User: The target is U8-theraphotoxin-Hs1b from Cyriopagus schmidti.

Target sequence (residues unprefixed): GVSQNYGNVRYNYTELPNGEYCYIPRRRCVTTEQCCKPYDTVNNFAACGMAWPEDKKRKVNKCYICDNELTLCTR

Starting antibody Fv (heavy chain H:, light chain L:, each numbered sequentially): VH: QVQLVQSGAEVKKPGSSVKVSCKASGGSLNLFSINWVRQAPGQGLEWMGGIQFIEDRANYAQKFQGRVTITADKSTSTAYMELSSLRSEDTAVYYCARLPFSFDGKWPGMDVWGQGTTVTVSS VL: QSVLTQPPSASGTPGQRVTISCSGSSSNIGSNGVNWYQQLPGTAPKLLIYDNNNRHSGVPDRFSGSKSGTSASLAISGLQSEDEADYYCAARDSSLRTLVFGGGIKLTVL

Folding the sequences together gives this model.
Amino acid sequence: GVSQNYGNVRYNYTELPNGEYCYIPRRRCVTTEQCCKPYDTVNNFAACGMAWPEDKKRKVNKCYICDNELTLCTR
Amino acid sequence: QVQLVQSGAEVKKPGSSVKVSCKASGGSLNLFSINWVRQAPGQGLEWMGGIQFIEDRANYAQKFQGRVTITADKSTSTAYMELSSLRSEDTAVYYCARLPFSFDGKWPGMDVWGQGTTVTVSS
Amino acid sequence: QSVLTQPPSASGTPGQRVTISCSGSSSNIGSNGVNWYQQLPGTAPKLLIYDNNNRHSGVPDRFSGSKSGTSASLAISGLQSEDEADYYCAARDSSLRTLVFGGGIKLTVL
């Protein structure tokens, strides 16, 4: 896999155990394990979740890369 | 809408511990943290610590380091705050509050608060 | 001692504009967004303003926030008797890696 950028955040585009590639930021998802992981795992984490408040309207989970301390996630 | 419901009032003796629960309903736990804020009688708000459910990562104000433990149970959508070695000065109302994650670059505020749990420490 | 400094009280008369201050440092207000909370007697705090100047849903537009350097202000125009409450500023502190509150300011409406 190779690193790629989404805005100011770098992530690894890698193959999952099931053979498909990880889900890039903002792609609809079911589990966090589907989401591409951040290049910097010290300060960031990946999450499959519902962003406030637009995603709540449709109750759709998407992949995000979030900052461990700032409560901010990729747009 | 997310609601936070806290456990009931507690009367405790000095030296004991108290564990307050905060159950979140009506939303996803993955994209917010639960923070604990206390208020002694006639005093201001004091942040104690908080927890991010996704990473199960807690942080604490230095004043409470070593006496407070904040945990979360994703399966029940419940956060817990345990304060040990209680003193009379720990008599306060203990609030839990939601701090949502932001995706628009703006710093979020604690937008949902529990009803508060009164803890009285007396002999 | 609170990390953020607020005067202990302020007052105003109905219809007037009052400004409530909050003073911090480069590690908190200087680097991070400021939130404002209102607490009516006997109730939990309520979010008014987030990230310096954004009103939370349902907050009247007579409440406004601003920030300059390491200081922040909450302005209340058209002051009403129901605005009598305690007001707290809050921010993240990057050095402490925690959330911090001001000591609170009791606003009296005369």

All structures and binding effects here are computed predictions rather than measurements.

L:Arg92 forms a salt bridge with the target's Glu69 and rests against Leu70. Is L:R92K a gain-of-affinity replacement?

Model: No, predicted affinity falls slightly, so the starting design remains the incumbent. The variant has no reliable modelled pose. Lysine keeps the charge, but may lack the reach of arginine's broad guanidinium group.

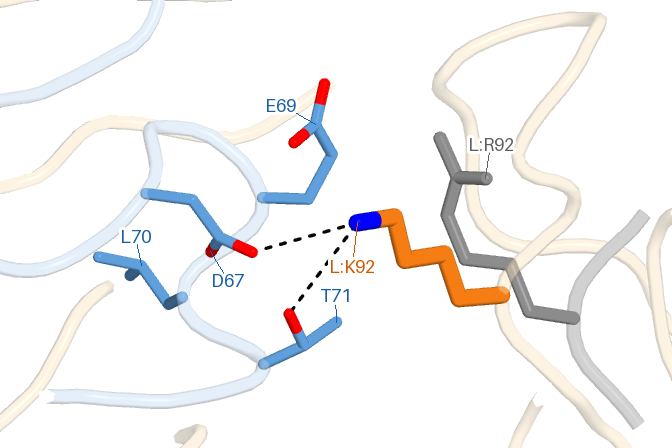
L:R92K near Glu69 and Leu70, with the old side chain gray, the new one orange and target residues blue. Only one of the repeated predictions is pictured each time, with dashes for its possible hydrogen bonds; some don't hold up in repeat predictions, and the text doesn't count them.

User: H:Trp107, in CDR-H3, lies against Leu70. How does the H:W107N variant bind compared with the incumbent?

Model: It is predicted to bind more weakly. Its placement is uncertain, but a small polar amide is probably a poor partner for the target's leucine.

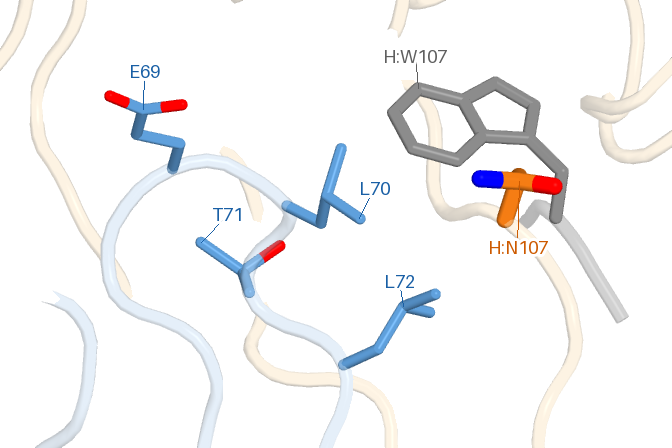
H:W107N beside Leu70 and Leu72.

User: Returning to L:Arg92 and its contacts with Glu69 and Leu70, tell me whether L:R92I improves affinity.

Model: No, predicted affinity drops, and no dependable pose emerges. Isoleucine cannot form a salt bridge, so the milder loss with lysine suggests that positive charge matters here.

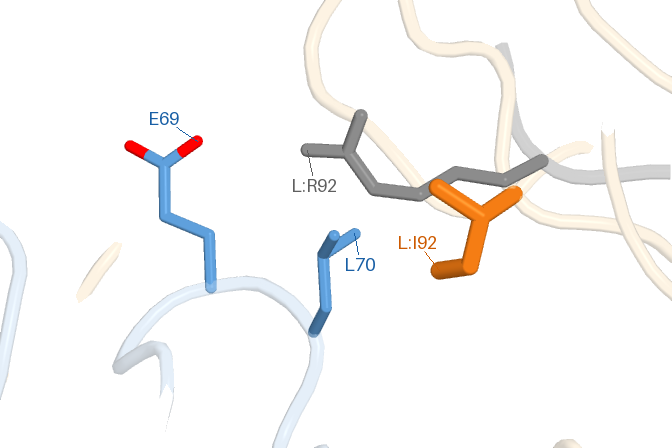
L:R92I beside Glu69 and Leu70.

User: H:Ser102 makes backbone-to-backbone hydrogen bonds with Thr71 and Cys73. Does the H:S102L variant gain or lose affinity?

Model: Neither; computed affinity is about the same, and serine stays. Leucine keeps the bond to Thr71 but not to Cys73. Elsewhere, H:Leu31 gains Ala47 and H:Phe103 gains Met50, while H:Arg57 leaves Asn68. These changes may cancel out.

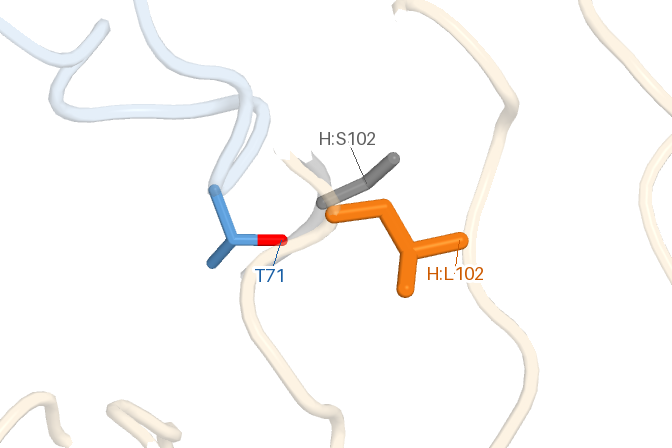
H:S102L near Thr71, with the old binder overlaid on the new pose.

User: H:Gln52, in CDR-H2, only grazes Phe45 and Asn68. How would H:Q52R change the interaction?

Model: It is predicted to leave the strength about the same, so it is not kept. Arginine presses against both residues and hydrogen-bonds to Asn68, including its backbone. However, the pose shifts, separating H:Glu55 from Phe45, H:Arg57 from Asn68 and H:Phe101 from Cys66, which plausibly offsets the gains.

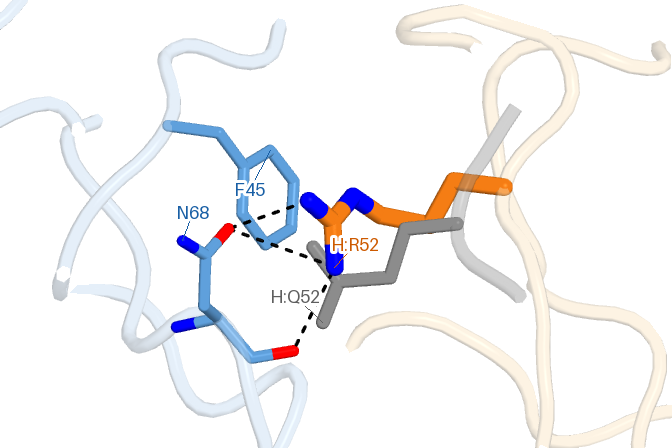
H:Q52R near Phe45 and Asn68, with the old binder overlaid on the new pose.

User: H:Glu55 sits against Phe45. Does H:E55N raise affinity?

Model: Yes, predicted affinity improves, and this variant becomes the incumbent. Asparagine only brushes Phe45 and Asn68, so the benefit may come from removing a negative charge beside an aromatic ring, where shedding water is costly.

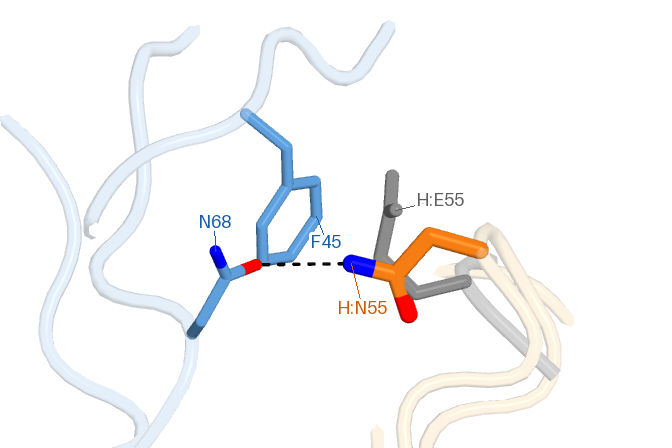
H:E55N beside Phe45 and Asn68.

User: L:Asn54, in CDR-L2, has no persistent target contact. Describe how the L:N54E variant binds compared with the incumbent.

Model: It is expected to bind more weakly. Glutamate makes no steady contact either. Elsewhere, H:Phe103 loses Trp52 while other heavy-chain residues gain Thr71 and Leu72, but these contacts do not clearly explain the loss.

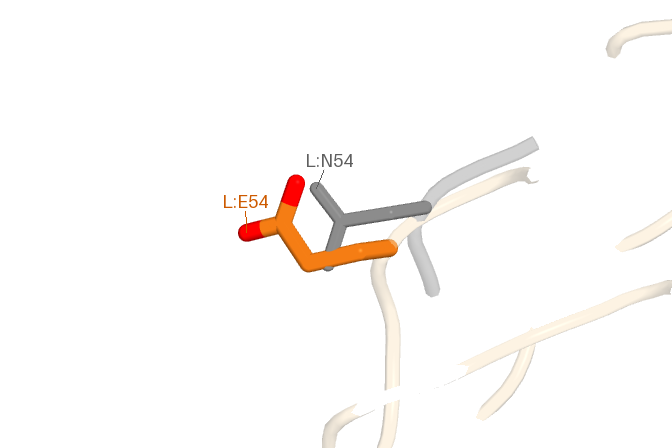
L:N54E, with no target residue close enough to show.

User: H:Arg57 touches Asn68 and hydrogen-bonds to the backbone of Val42. Tell me whether H:R57K improves affinity.

Model: No, predicted affinity holds roughly steady, and arginine stays. Lysine loses the Val42 bond and only skims Asn68, while H:Ser102 picks up Leu72. The Val42 bond appears dispensable.

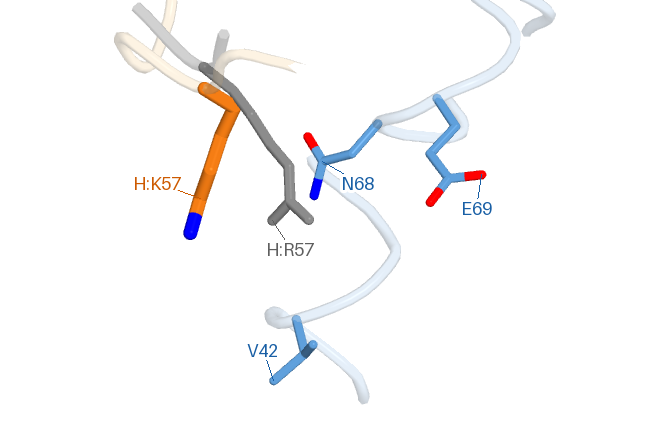
H:R57K near Val42 and Asn68.

User: H:Phe101 nestles among Phe45, Cys66, Thr71 and Cys73. Explain whether the H:F101L variant gains or loses affinity.

Model: Neither; modelled affinity is essentially conserved, and the incumbent stands. Leucine loses Cys66 but retains the other partners, suggesting that this patch needs hydrophobic bulk more than an aromatic ring.

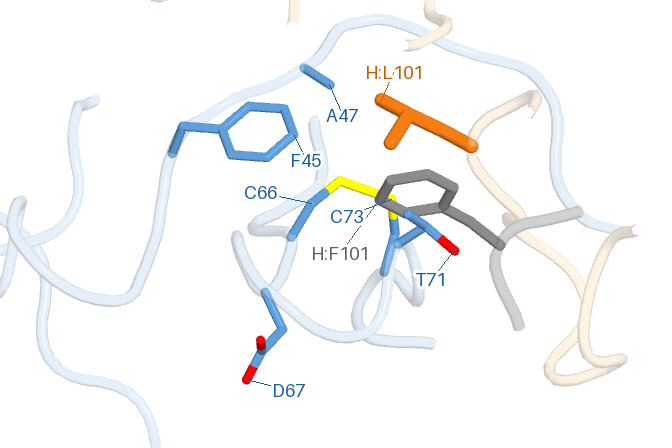
H:F101L among Phe45, Cys66, Thr71 and Cys73.

User: In the incumbent, H:Gln52 contacts Phe45 and hydrogen-bonds to the backbone of Asn68. How would H:Q52E change the interaction?

Model: It is predicted to weaken it. Glutamate touches Asn68 but loses both the hydrogen bond and Phe45. Its carboxylate cannot donate a hydrogen bond, and the charge probably fits poorly near Phe45 and the acidic Asp67 and Glu69.

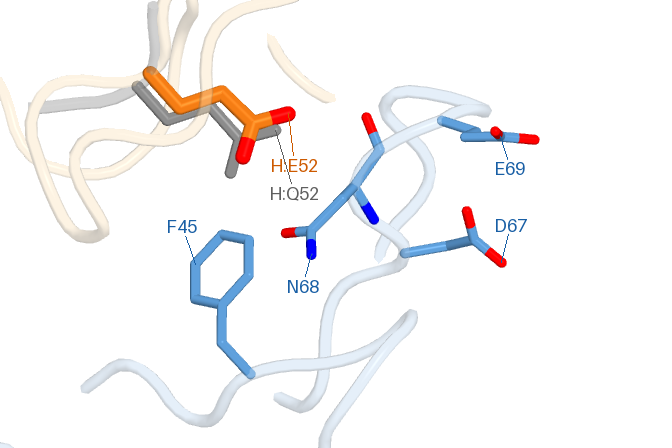
H:Q52E near Phe45, Asp67, Asn68 and Glu69.

User: H:Q52I replaces that same glutamine, with its Phe45 contact and Asn68 backbone bond. Is it a gain-of-affinity replacement?

Model: Yes, predicted affinity improves greatly, and it joins H:E55N in the incumbent. Isoleucine gives up the hydrogen bond but fits against Phe45 and Asn68. H:Phe101 also gains Leu72, though H:Phe103 loses Trp52. With arginine making little difference earlier and glutamate unfavorable, compact nonpolar packing seems to suit this site best.

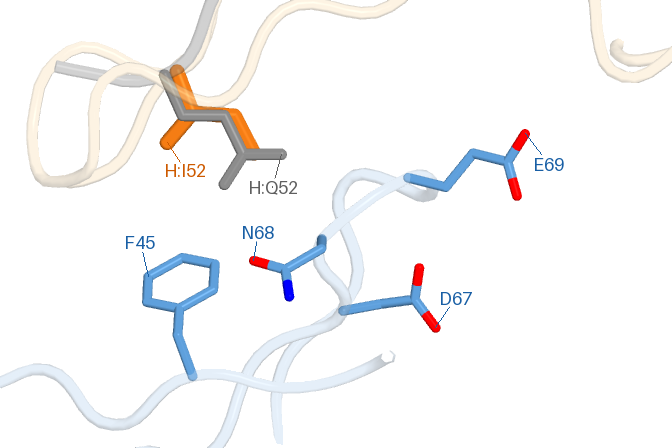
H:Q52I near Phe45, Asp67, Asn68 and Glu69.

User: H:Asp104, in CDR-H3, makes only glancing contact with Arg75. How does the H:D104I variant bind compared with the incumbent?

Model: It is predicted to bind more tightly and becomes the incumbent. Isoleucine settles against Trp52 and Pro53, whose rings likely suit a hydrocarbon better than a carboxylate. CDR-H1 also gains contacts, with H:Ser28 reaching Lys59, H:Leu29 reaching Trp52 and H:Asn30 reaching Gly49, so the benefit may extend beyond the replaced residue.

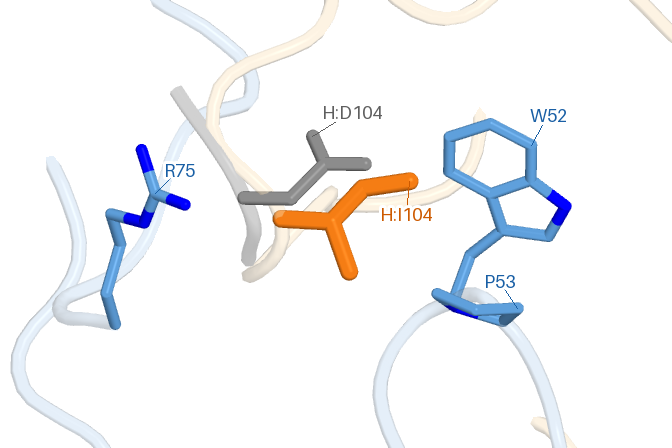
H:D104I near Trp52, Pro53 and Arg75.

User: H:Phe103 now touches Arg26, Ala51, Trp52, Pro53 and Tyr64, and shares a backbone hydrogen bond with Trp52. Tell me whether H:F103L improves affinity.

Model: No, computed affinity drops. Leucine keeps the backbone bond but trades packing against Arg26 and Trp52 for Glu54 and Arg75. H:Ser28 also loses Met50, Glu54 and Lys59. The broad aromatic ring probably fills this site better and may help keep CDR-H1 seated.

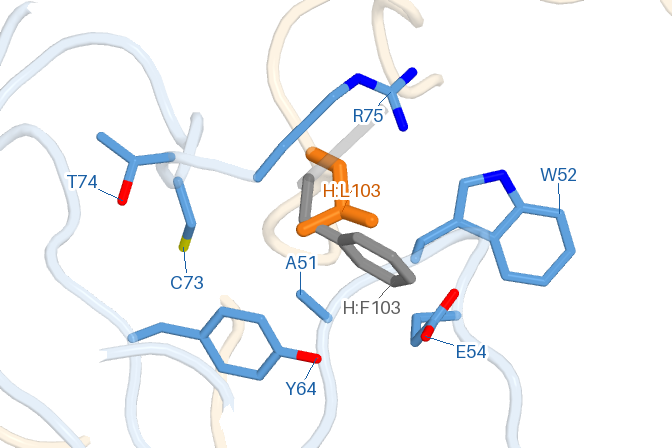
H:F103L among Ala51, Trp52, Glu54, Tyr64 and Arg75.

User: H:Leu31 lies against Gly49, Met50, Ala51 and Tyr64, with its backbone hydrogen-bonded to that of Met50. Does the H:L31Y variant gain or lose affinity?

Model: It loses a great deal of predicted affinity. There is no trustworthy pose to inspect, but tyrosine may be too large and rigid for a spot so close to the target's backbone.

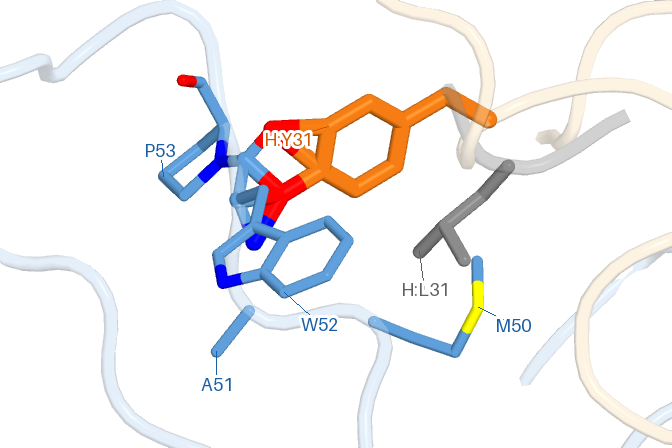
H:L31Y near Met50, Ala51 and Trp52, with the old binder overlaid on the new pose.

User: H:Trp107 now rests on Leu70 and Leu72. How would H:W107V change the interaction?

Model: Its predicted strength hardly changes, and tryptophan stays. Valine only grazes Ser3 and Leu72. The backbone of H:Gly105 gains a hydrogen bond to Ser3, while L:Arg92 loses its salt bridge and L:Arg97 gains packing against Glu69. Given the loss with asparagine, nonpolar character may matter more than size, although that variant comes from an earlier incumbent.

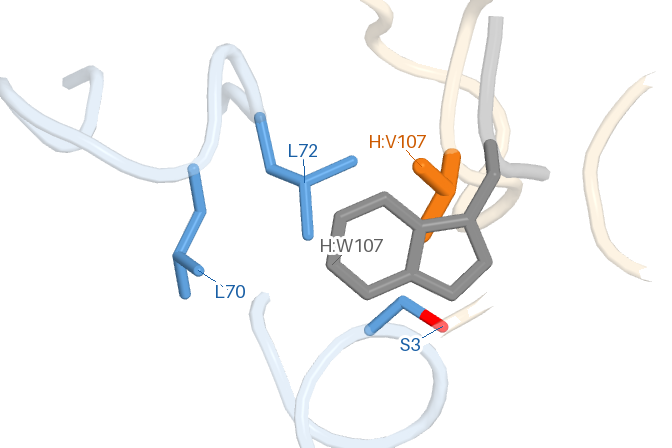
H:W107V near Ser3, Leu70 and Leu72.

User: H:Ser102 now touches Trp52, alongside its backbone bonds to Thr71 and Cys73. Does H:S102G raise affinity?

Model: No, it reduces predicted affinity. Glycine keeps those bonds but loses Trp52, and H:Ser28 loses Met50, Glu54 and Lys59. Since leucine is tolerated in the starting design, having a side chain here may steady the loop, whereas glycine makes it more flexible.

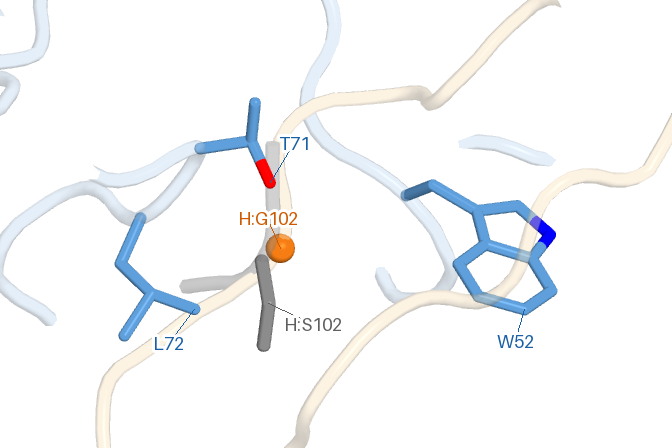
H:S102G near Trp52, Thr71 and Leu72.

User: Which design is best overall?

Model: The incumbent carrying H:Q52I + H:E55N + H:D104I. It is predicted to bind far better than the starting design, and its interface is modelled with confidence.

Its sequence is: VH: QVQLVQSGAEVKKPGSSVKVSCKASGGSLNLFSINWVRQAPGQGLEWMGGIIFINDRANYAQKFQGRVTITADKSTSTAYMELSSLRSEDTAVYYCARLPFSFIGKWPGMDVWGQGTTVTVSS VL: QSVLTQPPSASGTPGQRVTISCSGSSSNIGSNGVNWYQQLPGTAPKLLIYDNNNRHSGVPDRFSGSKSGTSASLAISGLQSEDEADYYCAARDSSLRTLVFGGGIKLTVL

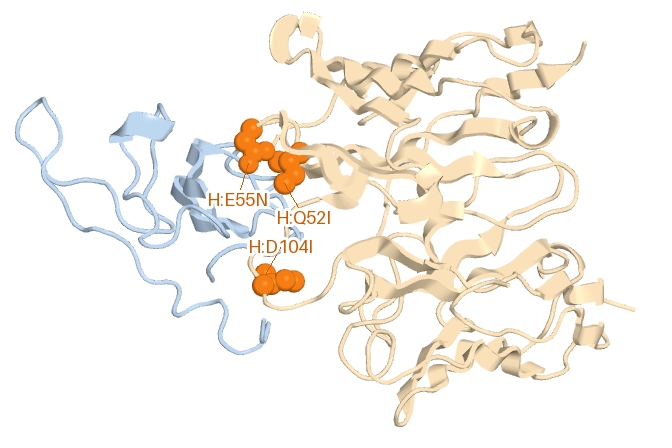
The whole final complex, with the target pale blue, the binder pale orange and side chains that differ from the start as orange spheres.

User: What does this target want from a binder?

Model: The predictions favor nonpolar side chains against the target's aromatic residues. Near Phe45, that means isoleucine at H:52 and phenylalanine or leucine at H:101, with neutral asparagine alongside at H:55. Around Trp52 and Pro53, it means phenylalanine at H:103 and isoleucine at H:104.

Backbone hydrogen bonds help anchor the modelled interface, linking H:Asn30 and H:Leu31 to Met50, H:Phe101 and H:Phe103 to Trp52, and H:Ser102 to Thr71 and Cys73. Glu69 pairs with L:Arg92 and L:Arg97, with arginine preferred at L:92, while H:107 accepts tryptophan or valine near Leu72.

The predictions argue against acidic residues at H:52, H:55, H:104 and L:54, leucine at H:103, glycine at H:102, asparagine at H:107 and, most strongly, tyrosine in place of H:Leu31.